# Fitting a nanobody to the helices of SufU

How does a protein grip a surface where charged and greasy side chains lie side by side? Covering hydrocarbon is usually rewarding, but pulling water away from a charge is costly unless a partner takes its place. That was the problem posed by a largely helical site on SufU, the Fe-S cluster assembly sulfur transfer protein of Pseudostreptobacillus hongkongensis.

The target sequence: MNLEKLYQQTILEYNRSDLKKEIDDPTDVERGHNPSCGDDLSLVLKIDGNKIVDASFLGNGCAISTASSAILVELIKDKDVDFAKKLVTAFFKMMKSESLTEDERNILGNSEILEITKDMPARIKCSTLSWHSLKVILEKY

The starting nanobody: QVQLQESGGGLVQPGGSLRLSCAASGTTFIVRGMGWYRQAPGKERELVASITNLGRTNYAESVEGRFTISRDNVKNTLYLQMNSLKPEDTAMYYCRDEYTKSWGQGTQVTVSS

Co-folded model of the target and the binder:
């Protein structure tokens, strides 16, 4: 299977996932809004001390922003804040075509497939939406 | 629901080899990151090897060069080829779907003379 086909299947599968849920007593909610495609997604976290004990997203998004948000919450749930900061840094380095170390590539996990969108102006805003929200949340910690 | 079933464990002498398999069902396997973990008695479960949906592999330092993780996306099967086995590799080995955080039931590997 080629890279484009794997990307398309990944988008479809993550849109079928049931990662949209409300979180009891969240510590952080950050809205992401993309007027170009009409995305309006909020990243919702529960952070206890140094640990992201729960993560979700709510609202309406296109297939790409929904799948990207689902991958993001999968990667950070049950991880500490320092890991999430490293993940966000690696992700934006990847999307800006900056050089990544092997460790940074490993941190990305399944989000590495989203690199395919970095040269697609219509898609990159959708694929980065919730990652910007995470960056804003993590600045408080 | 994702279901994972490990097999291929057993008793082997030091220096021997085993190949573990993990059959996955109830998932679109090809888009999943997967891992092998192990747990020795009295210890916490530790990562042995992982492979991403893009095929990027990562290994624990203690097994690098001796173990090889691979996936067969047609058969929906994850493999761990274990060569040059040592007594320290004795553990219950678990397959994991890194997306759902689901575990298999485990397969015992015992390395003893």
């Amino acid at each position: 299977m080629n890279l484009e086909k794997l990307y398309q299947q990944t988008i479809l599968e993550y849109n079928r996932s049931d990662l949209k849920k409300e979180i009891d007593d969240p510590t952080d909610v950050e809205r992401g809004h993309n007027p170009s495609c009409g995305d309006d997604l909020s990243l919702v976290l529960k952070i206890d001390g140094n640990k992201i004990v729960d993560a979700s997203f709510l609202g309406n998004g296109c297939a790409i922003s929904t799948a990207s948000s689902a991958i993001l919450v999968e990667l950070i749930k049950d991880k500490d804040v320092d890991f999430a900061k490293k993940l966000v840094t690696a992700f934006f380095k990847m999307m800006k075509s900056e050089s990544l170390t092997e460790d940074e590539r490993n941190i990305l996990g399944n989000s590495e497939i989203l690199e395919i969108t970095k040269d697609m102006p219509a898609r990159i805003k959708c694929s980065t939406l919730s990652w910007h929200s995470l960056k804003v949340i993590l600045e408080k910690y | 629901q994702v279901q994972l079933q490990e097999s291929g464990g057993g008793l082997v002498q030091p220096g021997g080899s085993l190949r573990l398999s993990c059959a996955a069902s109830g998932t679109t396997f090809i888009v999943r990151g997967m891992g092998w973990y192990r747990q020795a008695p009295g210890k916490e479960r530790e990562l042995v090897a992982s492979i991403t949906n893009l095929g990027r592999t990562n290994y624990a330092e203690s097994v690098e060069g001796r173990f090889t993780i691979s996936r067969d996306n047609v058969k929906n099967t994850l493999y761990l080829q274990m060569n040059s086995l040592k007594p320290e590799d004795t553990a219950m080995y678990y397959c994991r779907d890194e997306y759902t955080k689901s575990w298999g039931q485990g397969t015992q590997v015992t390395v003893s003379s």

Every structure and every effect on binding here was a computed judgment from a predictive model, and none was measured. Residues are numbered sequentially along each chain, without an antibody scheme.

In the starting model, the binder's CDR1 loop lay against the target's N-terminal region, CDR2 covered the stretch from target Glu102 to Ile113, and CDR3 reached toward target Glu74. Each mutant was made from the working design, meaning the best one so far, and compared with it.

## 1. Ile30Leu/Gly33Thr/Tyr99Arg

The first mutant, Ile30Leu/Gly33Thr/Tyr99Arg, was computed to be unfavorable. Binder Ile30 had rested on target Met1 and Leu6, Gly33 had grazed target Asn110, and Tyr99 had lain against target Tyr14, Leu19 and Glu74. The mutant could not be placed reliably on SufU, and the three replacements could not be judged separately.

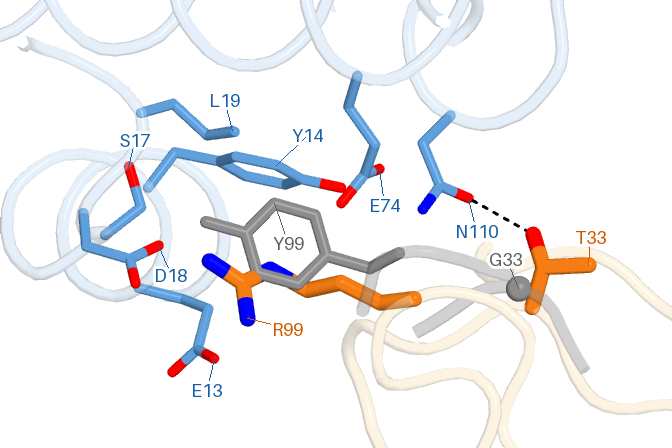
Tyr99Arg and Gly33Thr near target Tyr14, Glu74 and Asn110, with old side chains gray, new ones orange and target residues blue. The close-ups each come from a single predicted structure, whose polar contacts are dashed; only those that persist from model to model count as bonds in the text.

## 2. Arg32Asn

On its own, Arg32Asn was far inferior by the score. This CDR1 arginine had leaned on target Glu13 and formed a salt bridge with it, and with asparagine no dependable binding geometry emerged. Asparagine is short and neutral, so the likely cost was the loss of both reach and charge.

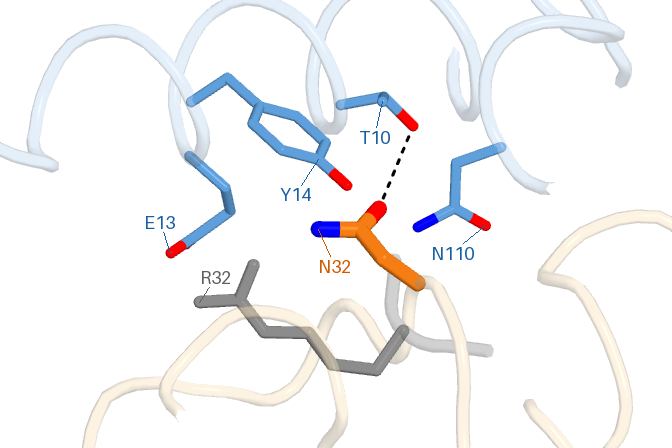
Arg32Asn beside target Thr10, Glu13, Tyr14 and Asn110.

## 3. Leu54Asn/Asn58His/Glu98Arg

Leu54Asn/Asn58His/Glu98Arg came out inferior by the score. In CDR2, Leu54 had sat against target Glu112 and Ile113, and Asn58 against target Asn106, while CDR3's Glu98 only brushed target Glu74. The new contacts were uncertain. A polar amide may have suited target Ile113 poorly, though that replacement was not tested alone.

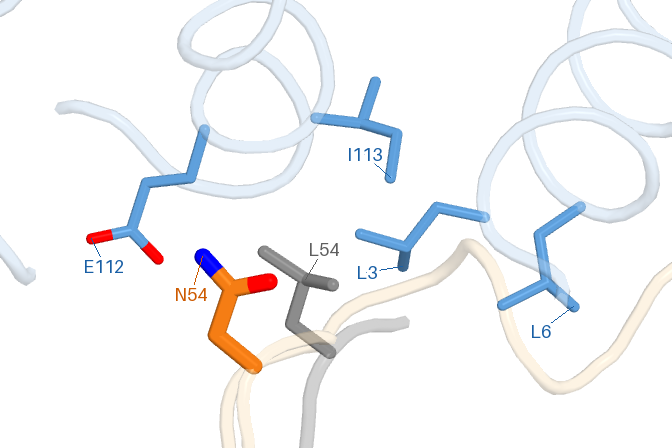
Leu54Asn among target Leu3, Leu6, Glu112 and Ile113.

## 4. Asn53Trp/Tyr99His

The pair Asn53Trp/Tyr99His was computed to be strongly unfavorable. Asn53 in CDR2 had nestled against target Asn110, with a backbone hydrogen bond between them. Tryptophan may have been too bulky there, but the binder's ring beside target Tyr14 changed too, and the model offered no trustworthy arrangement to inspect.

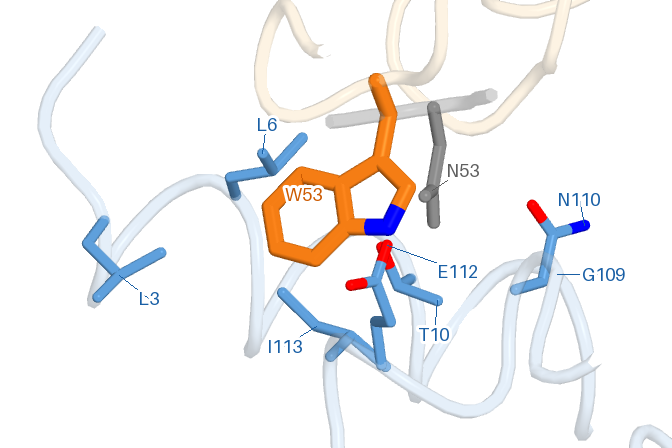
Asn53Trp with target Leu6, Thr10, Gly109 and Asn110.

## 5. Leu54Met/Glu98His

By the score, Leu54Met/Glu98His was inferior, so the starting nanobody remained the working design. Methionine kept hydrophobic character where the binder had met target Glu112 and Ile113, and histidine removed a negative charge near target Glu74. Both sound chemically reasonable, and without a well-defined complex the result went unexplained.

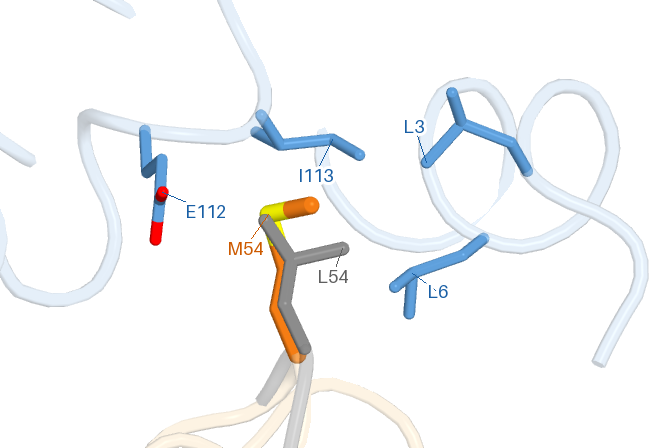
Leu54Met with target Leu3, Leu6, Glu112 and Ile113.

## 6. Lys101Arg

On its own, Lys101Arg was computed to be favorable. The CDR3 lysine had sat near a like charge, target Lys79. Arginine instead formed a salt bridge with target Asp78, lay against target Lys77, and donated hydrogen bonds to the backbone of target Glu74 and Lys77. Binder Tyr99 also gained contact with target Ser17.

Since both side chains are positive, the benefit presumably came from geometry: arginine's broad guanidinium group can serve several acceptors at once. Arg101 entered the working design.

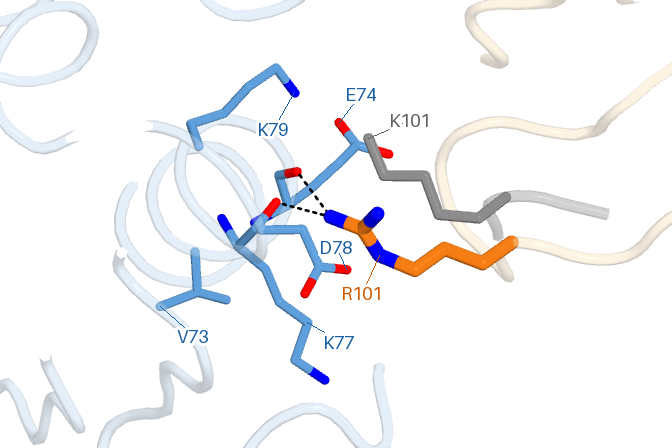
Lys101Arg beside target Glu74, Lys77, Asp78 and Lys79.

## 7. Val31Thr/Arg32Ser/Gly33Thr

Three adjacent CDR1 replacements, Val31Thr/Arg32Ser/Gly33Thr, were computed to be highly unfavorable. Binder Val31 had fitted against target Gln9, Thr10 and Glu13, next to the Arg32 salt bridge. The mutant's position was unresolved. Losing that bridge could have been enough, given mutant 2, so little could be concluded about either threonine.

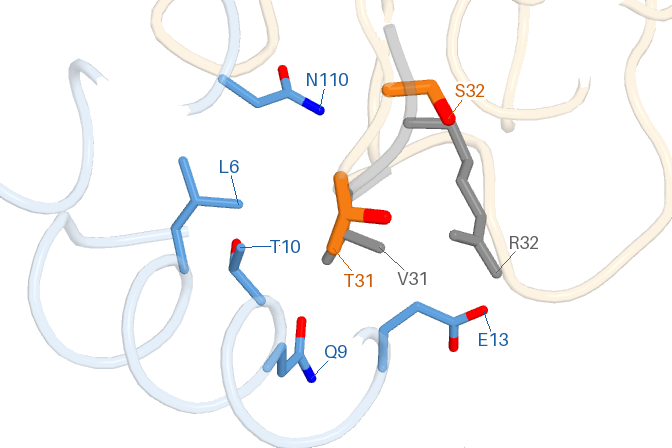
Val31Thr and Arg32Ser near target Gln9, Thr10 and Glu13.

## 8. Thr52Leu/Asn53His

With Thr52Leu/Asn53His, the design was far inferior by the score. These CDR2 neighbors had lain against target Gly109 and Asn110, respectively. Glycine lets a partner approach the backbone closely, so larger side chains may have lacked room, although no convincing complex was available to confirm a clash.

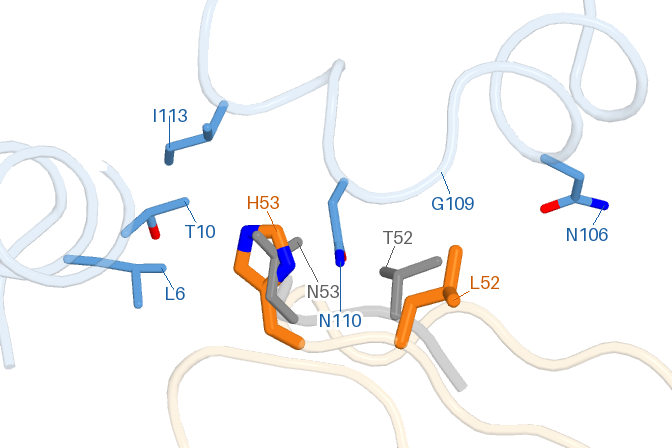
Asn53His and Thr52Leu with target Thr10, Gly109 and Asn110.

## 9. Arg32Tyr/Asn53His/Tyr99Thr

Arg32Tyr/Asn53His/Tyr99Thr, one replacement in each CDR, was computed to be very unfavorable. It removed the charge facing target Glu13 and altered the partner of target Asn110. It also replaced binder Tyr99, which by now touched target Tyr14 and made hydrogen bonds with target Ser17 and, through backbone, Glu74. With all three loops disturbed, no clear docking was predicted.

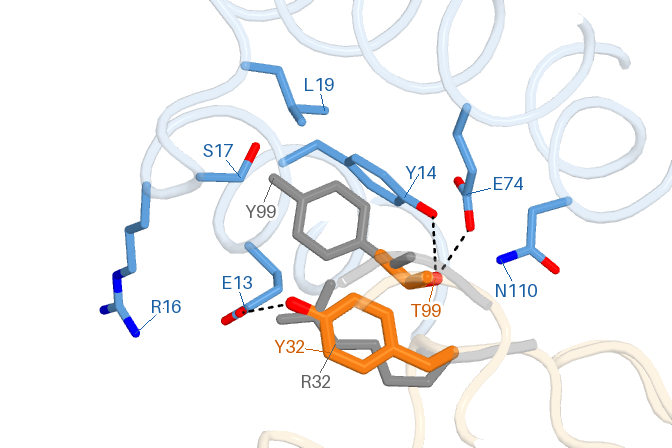
Tyr99Thr and Arg32Tyr near target Glu13, Tyr14, Ser17 and Glu74.

## 10. Arg32Asn/Tyr99Ile

By the score, Arg32Asn/Tyr99Ile was greatly inferior to the working design. The binder again gave up its salt bridge to target Glu13, along with its ring against target Tyr14, and its placement became unreliable. Because Arg32Asn had already been so costly alone, this said little about isoleucine at position 99.

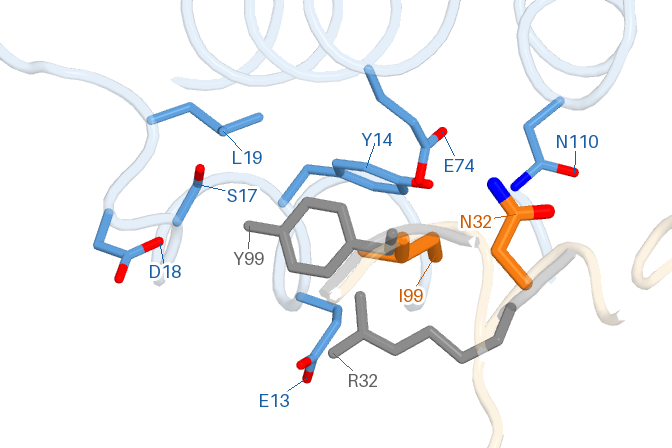
Tyr99Ile and Arg32Asn, laid onto the earlier design's pose, near target Glu13, Tyr14 and Glu74.

## 11. Asn53Ser/Arg56Ser

Asn53Ser/Arg56Ser was computed to be strongly unfavorable. Arg56 in CDR2 had formed salt bridges with target Glu102 and Glu112 while resting on target Asn106 and the like-charged Arg105. Serine could hardly span those acids, which offers a plausible explanation. However, the binder's side chain against target Asn110 shrank too, and the new contacts could not be established.

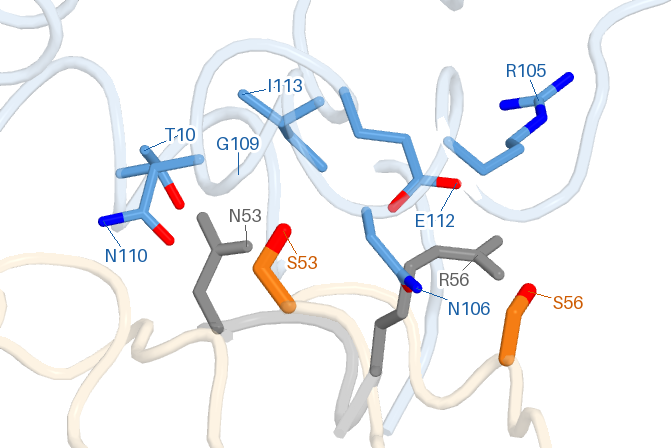
Asn53Ser and Arg56Ser with target Arg105, Asn106, Asn110 and Glu112.

## 12. Ile30Thr/Gly33Leu/Arg56His

The mutant Ile30Thr/Gly33Leu/Arg56His was much inferior by the score, and its orientation was left in doubt. Histidine, shorter than arginine and mostly neutral, was probably a poor partner for target Glu102 and Glu112. Adding bulk near target Asn110, or changing the residue that had touched target Met1, may also have contributed.

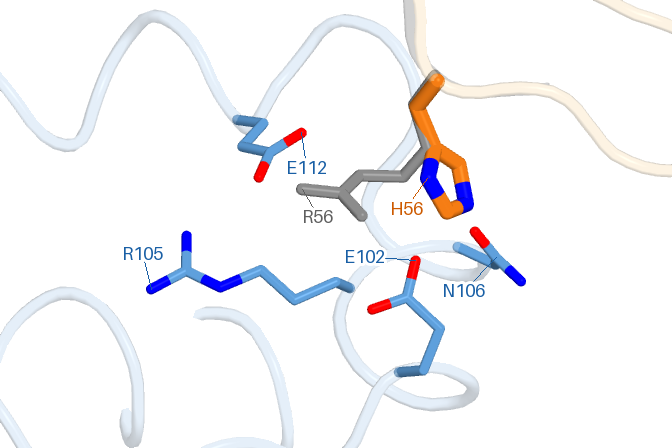
Arg56His, overlaid on the earlier design's pose, with target Glu102, Arg105, Asn106 and Glu112.

## 13. Ile30Arg/Gly33Ala/Tyr99Ala

The mutant Ile30Arg/Gly33Ala/Tyr99Ala was superior by the score and became the working design. Binder residue 30 moved from target Met1 to Leu6, and Ala33 lightly touched target Glu74 and Asn110. Binder Ala99 lost the tyrosine's hydrogen bonds and only skimmed target Tyr14 and Glu74.

The gains appeared elsewhere. Binder Val31 regained a backbone hydrogen bond with target Asn110, Asn53 found a hydrogen bond to target Thr10, and Arg56 settled against target Glu112. Perhaps the replacements together let the loops seat better. Tyr99, for all its contacts, was dispensable in this combination.

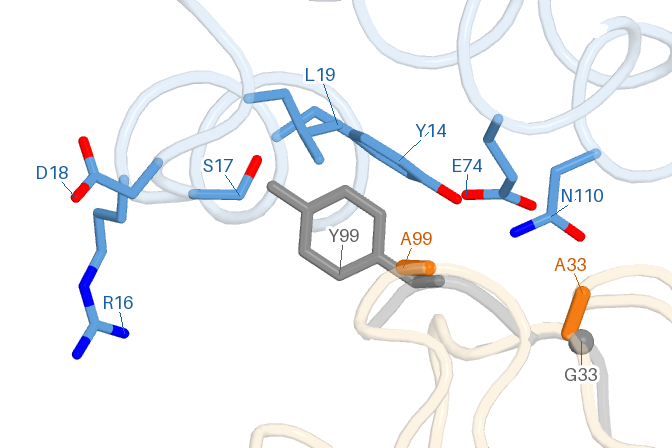
Tyr99Ala and Gly33Ala near target Tyr14, Ser17, Glu74 and Asn110.

## 14. Leu54Val

The single replacement Leu54Val was computed to be highly unfavorable. Leucine had reached target Leu6, Glu112 and Ile113, whereas valine yielded no credible complex. Valine is also hydrophobic, but it is shorter and branches next to the backbone, which suggested that this patch depended on shape as well as greasiness.

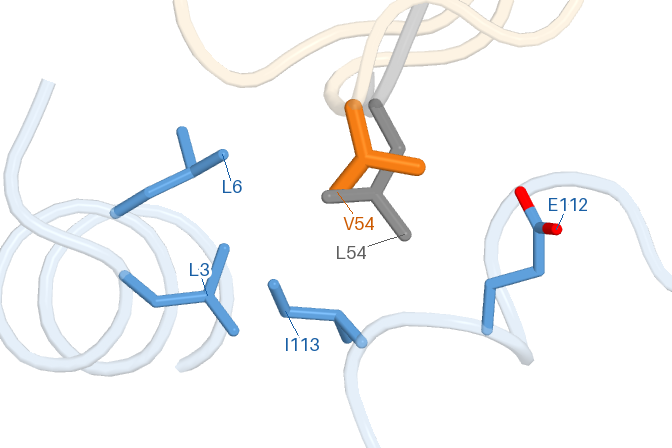
Leu54Val among target Leu3, Leu6, Glu112 and Ile113.

## 15. Arg30Ile/Arg56Ser/Thr57Ile

Arg30Ile/Arg56Ser/Thr57Ile proved far inferior by the score. Binder Arg30, which had touched target Leu6, reverted to isoleucine, and Thr57 had made only glancing contact with target Asn106. Suspicion therefore fell on the lost salt bridges to target Glu102 and Glu112, though the mutant's geometry was too uncertain to check.

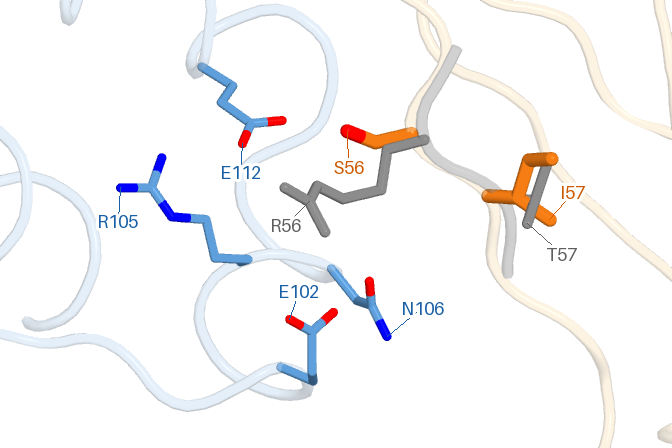
Arg56Ser and Thr57Ile, superimposed on the earlier design's pose, near target Glu102, Asn106 and Glu112.

## 16. Arg32Lys/Thr52Ala/Leu54Ile

Together, Arg32Lys/Thr52Ala/Leu54Ile were computed to be very unfavorable, and the binder shifted on the target. Lys32 kept the positive charge but missed target Glu13, merely grazing Asn110. Binder Ala52 left target Gly109, while Ile54 held target Glu112 and Ile113 and exchanged Leu6 for Leu3.

New contacts arose from binder Phe29 to target Glu13, Val31 to target Leu6, and Ala33 to target Asn110. They apparently did not offset the lost salt bridge and the hydrogen bonds surrendered by binder Thr28, Val31 and Asn53.

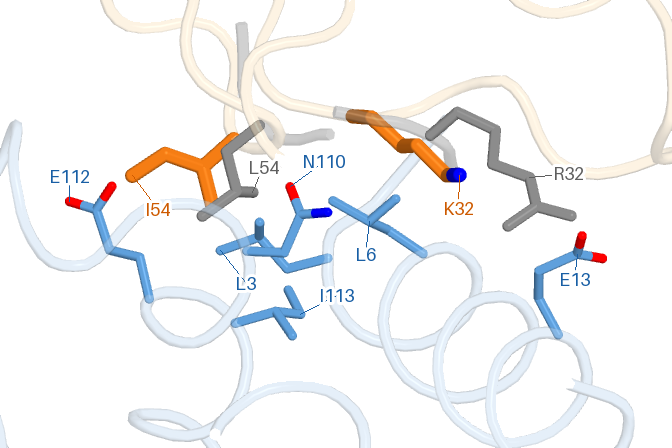
Leu54Ile and Arg32Lys with target Leu3, Leu6, Glu13 and Ile113.

## 17. Thr28Asn/Thr57Pro

The pair Thr28Asn/Thr57Pro was computed to be strongly favorable and was carried forward. In CDR1, Asn28 still lay against target Glu13 but lacked threonine's hydrogen bond. In CDR2, Pro57 just brushed target Asn106, as threonine had, and Asn53 gained contact with target Leu6. These small differences did not explain so large a gain. Proline may have stiffened CDR2 in a useful shape, but neither replacement was tested alone.

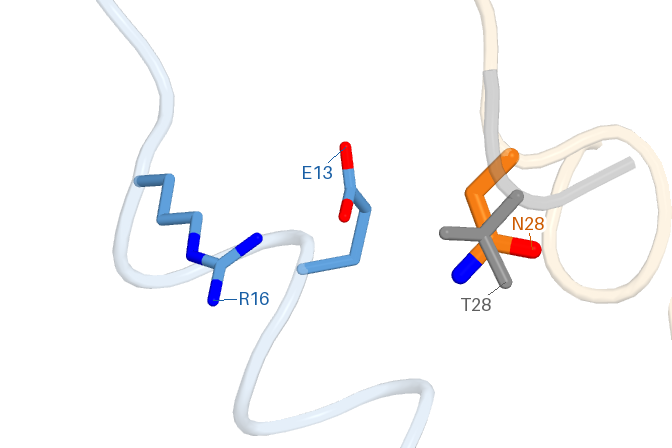
Thr28Asn beside target Glu13 and Arg16.

## What the target asked of a binder

The best design overall carried Thr28Asn/Ile30Arg/Gly33Ala/Thr57Pro/Tyr99Ala/Lys101Arg. It was far superior to the start by the score, and its interface was predicted with confidence.

The final sequence: QVQLQESGGGLVQPGGSLRLSCAASGTNFRVRAMGWYRQAPGKERELVASITNLGRPNYAESVEGRFTISRDNVKNTLYLQMNSLKPEDTAMYYCRDEATRSWGQGTQVTVSS

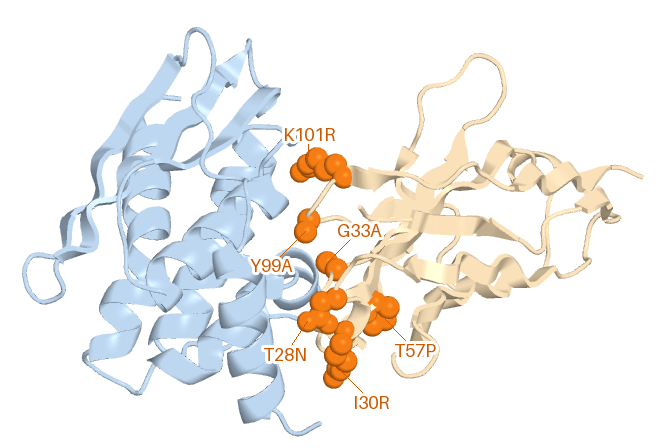
The whole final complex, with the target pale blue, the binder pale orange and side chains that differ from the start as orange spheres.

The predictions favored an arginine in each binder loop facing target acids: Arg32 to Glu13, Arg56 to Glu102 and Glu112, and Arg101 to Asp78 and nearby backbone. Single replacements supported positions 32 and 101, while the case for 56 rested on combinations.

Among those charges, they favored close-fitting binder residues: Leu54 against target Glu112 and Ile113, Val31 on the helix around target Thr10, and compact, polar Thr52 and Asn53 at target Gly109 and Asn110. Arg30 with alanines at 33 and 99, and Asn28 with Pro57, were favored only as groups.

By these predictions, the things to avoid were shortening or neutralizing the binder's salt-bridging arginines, adding bulk at 52 and 53, and assuming that any hydrophobic side chain could stand in for leucine at 54.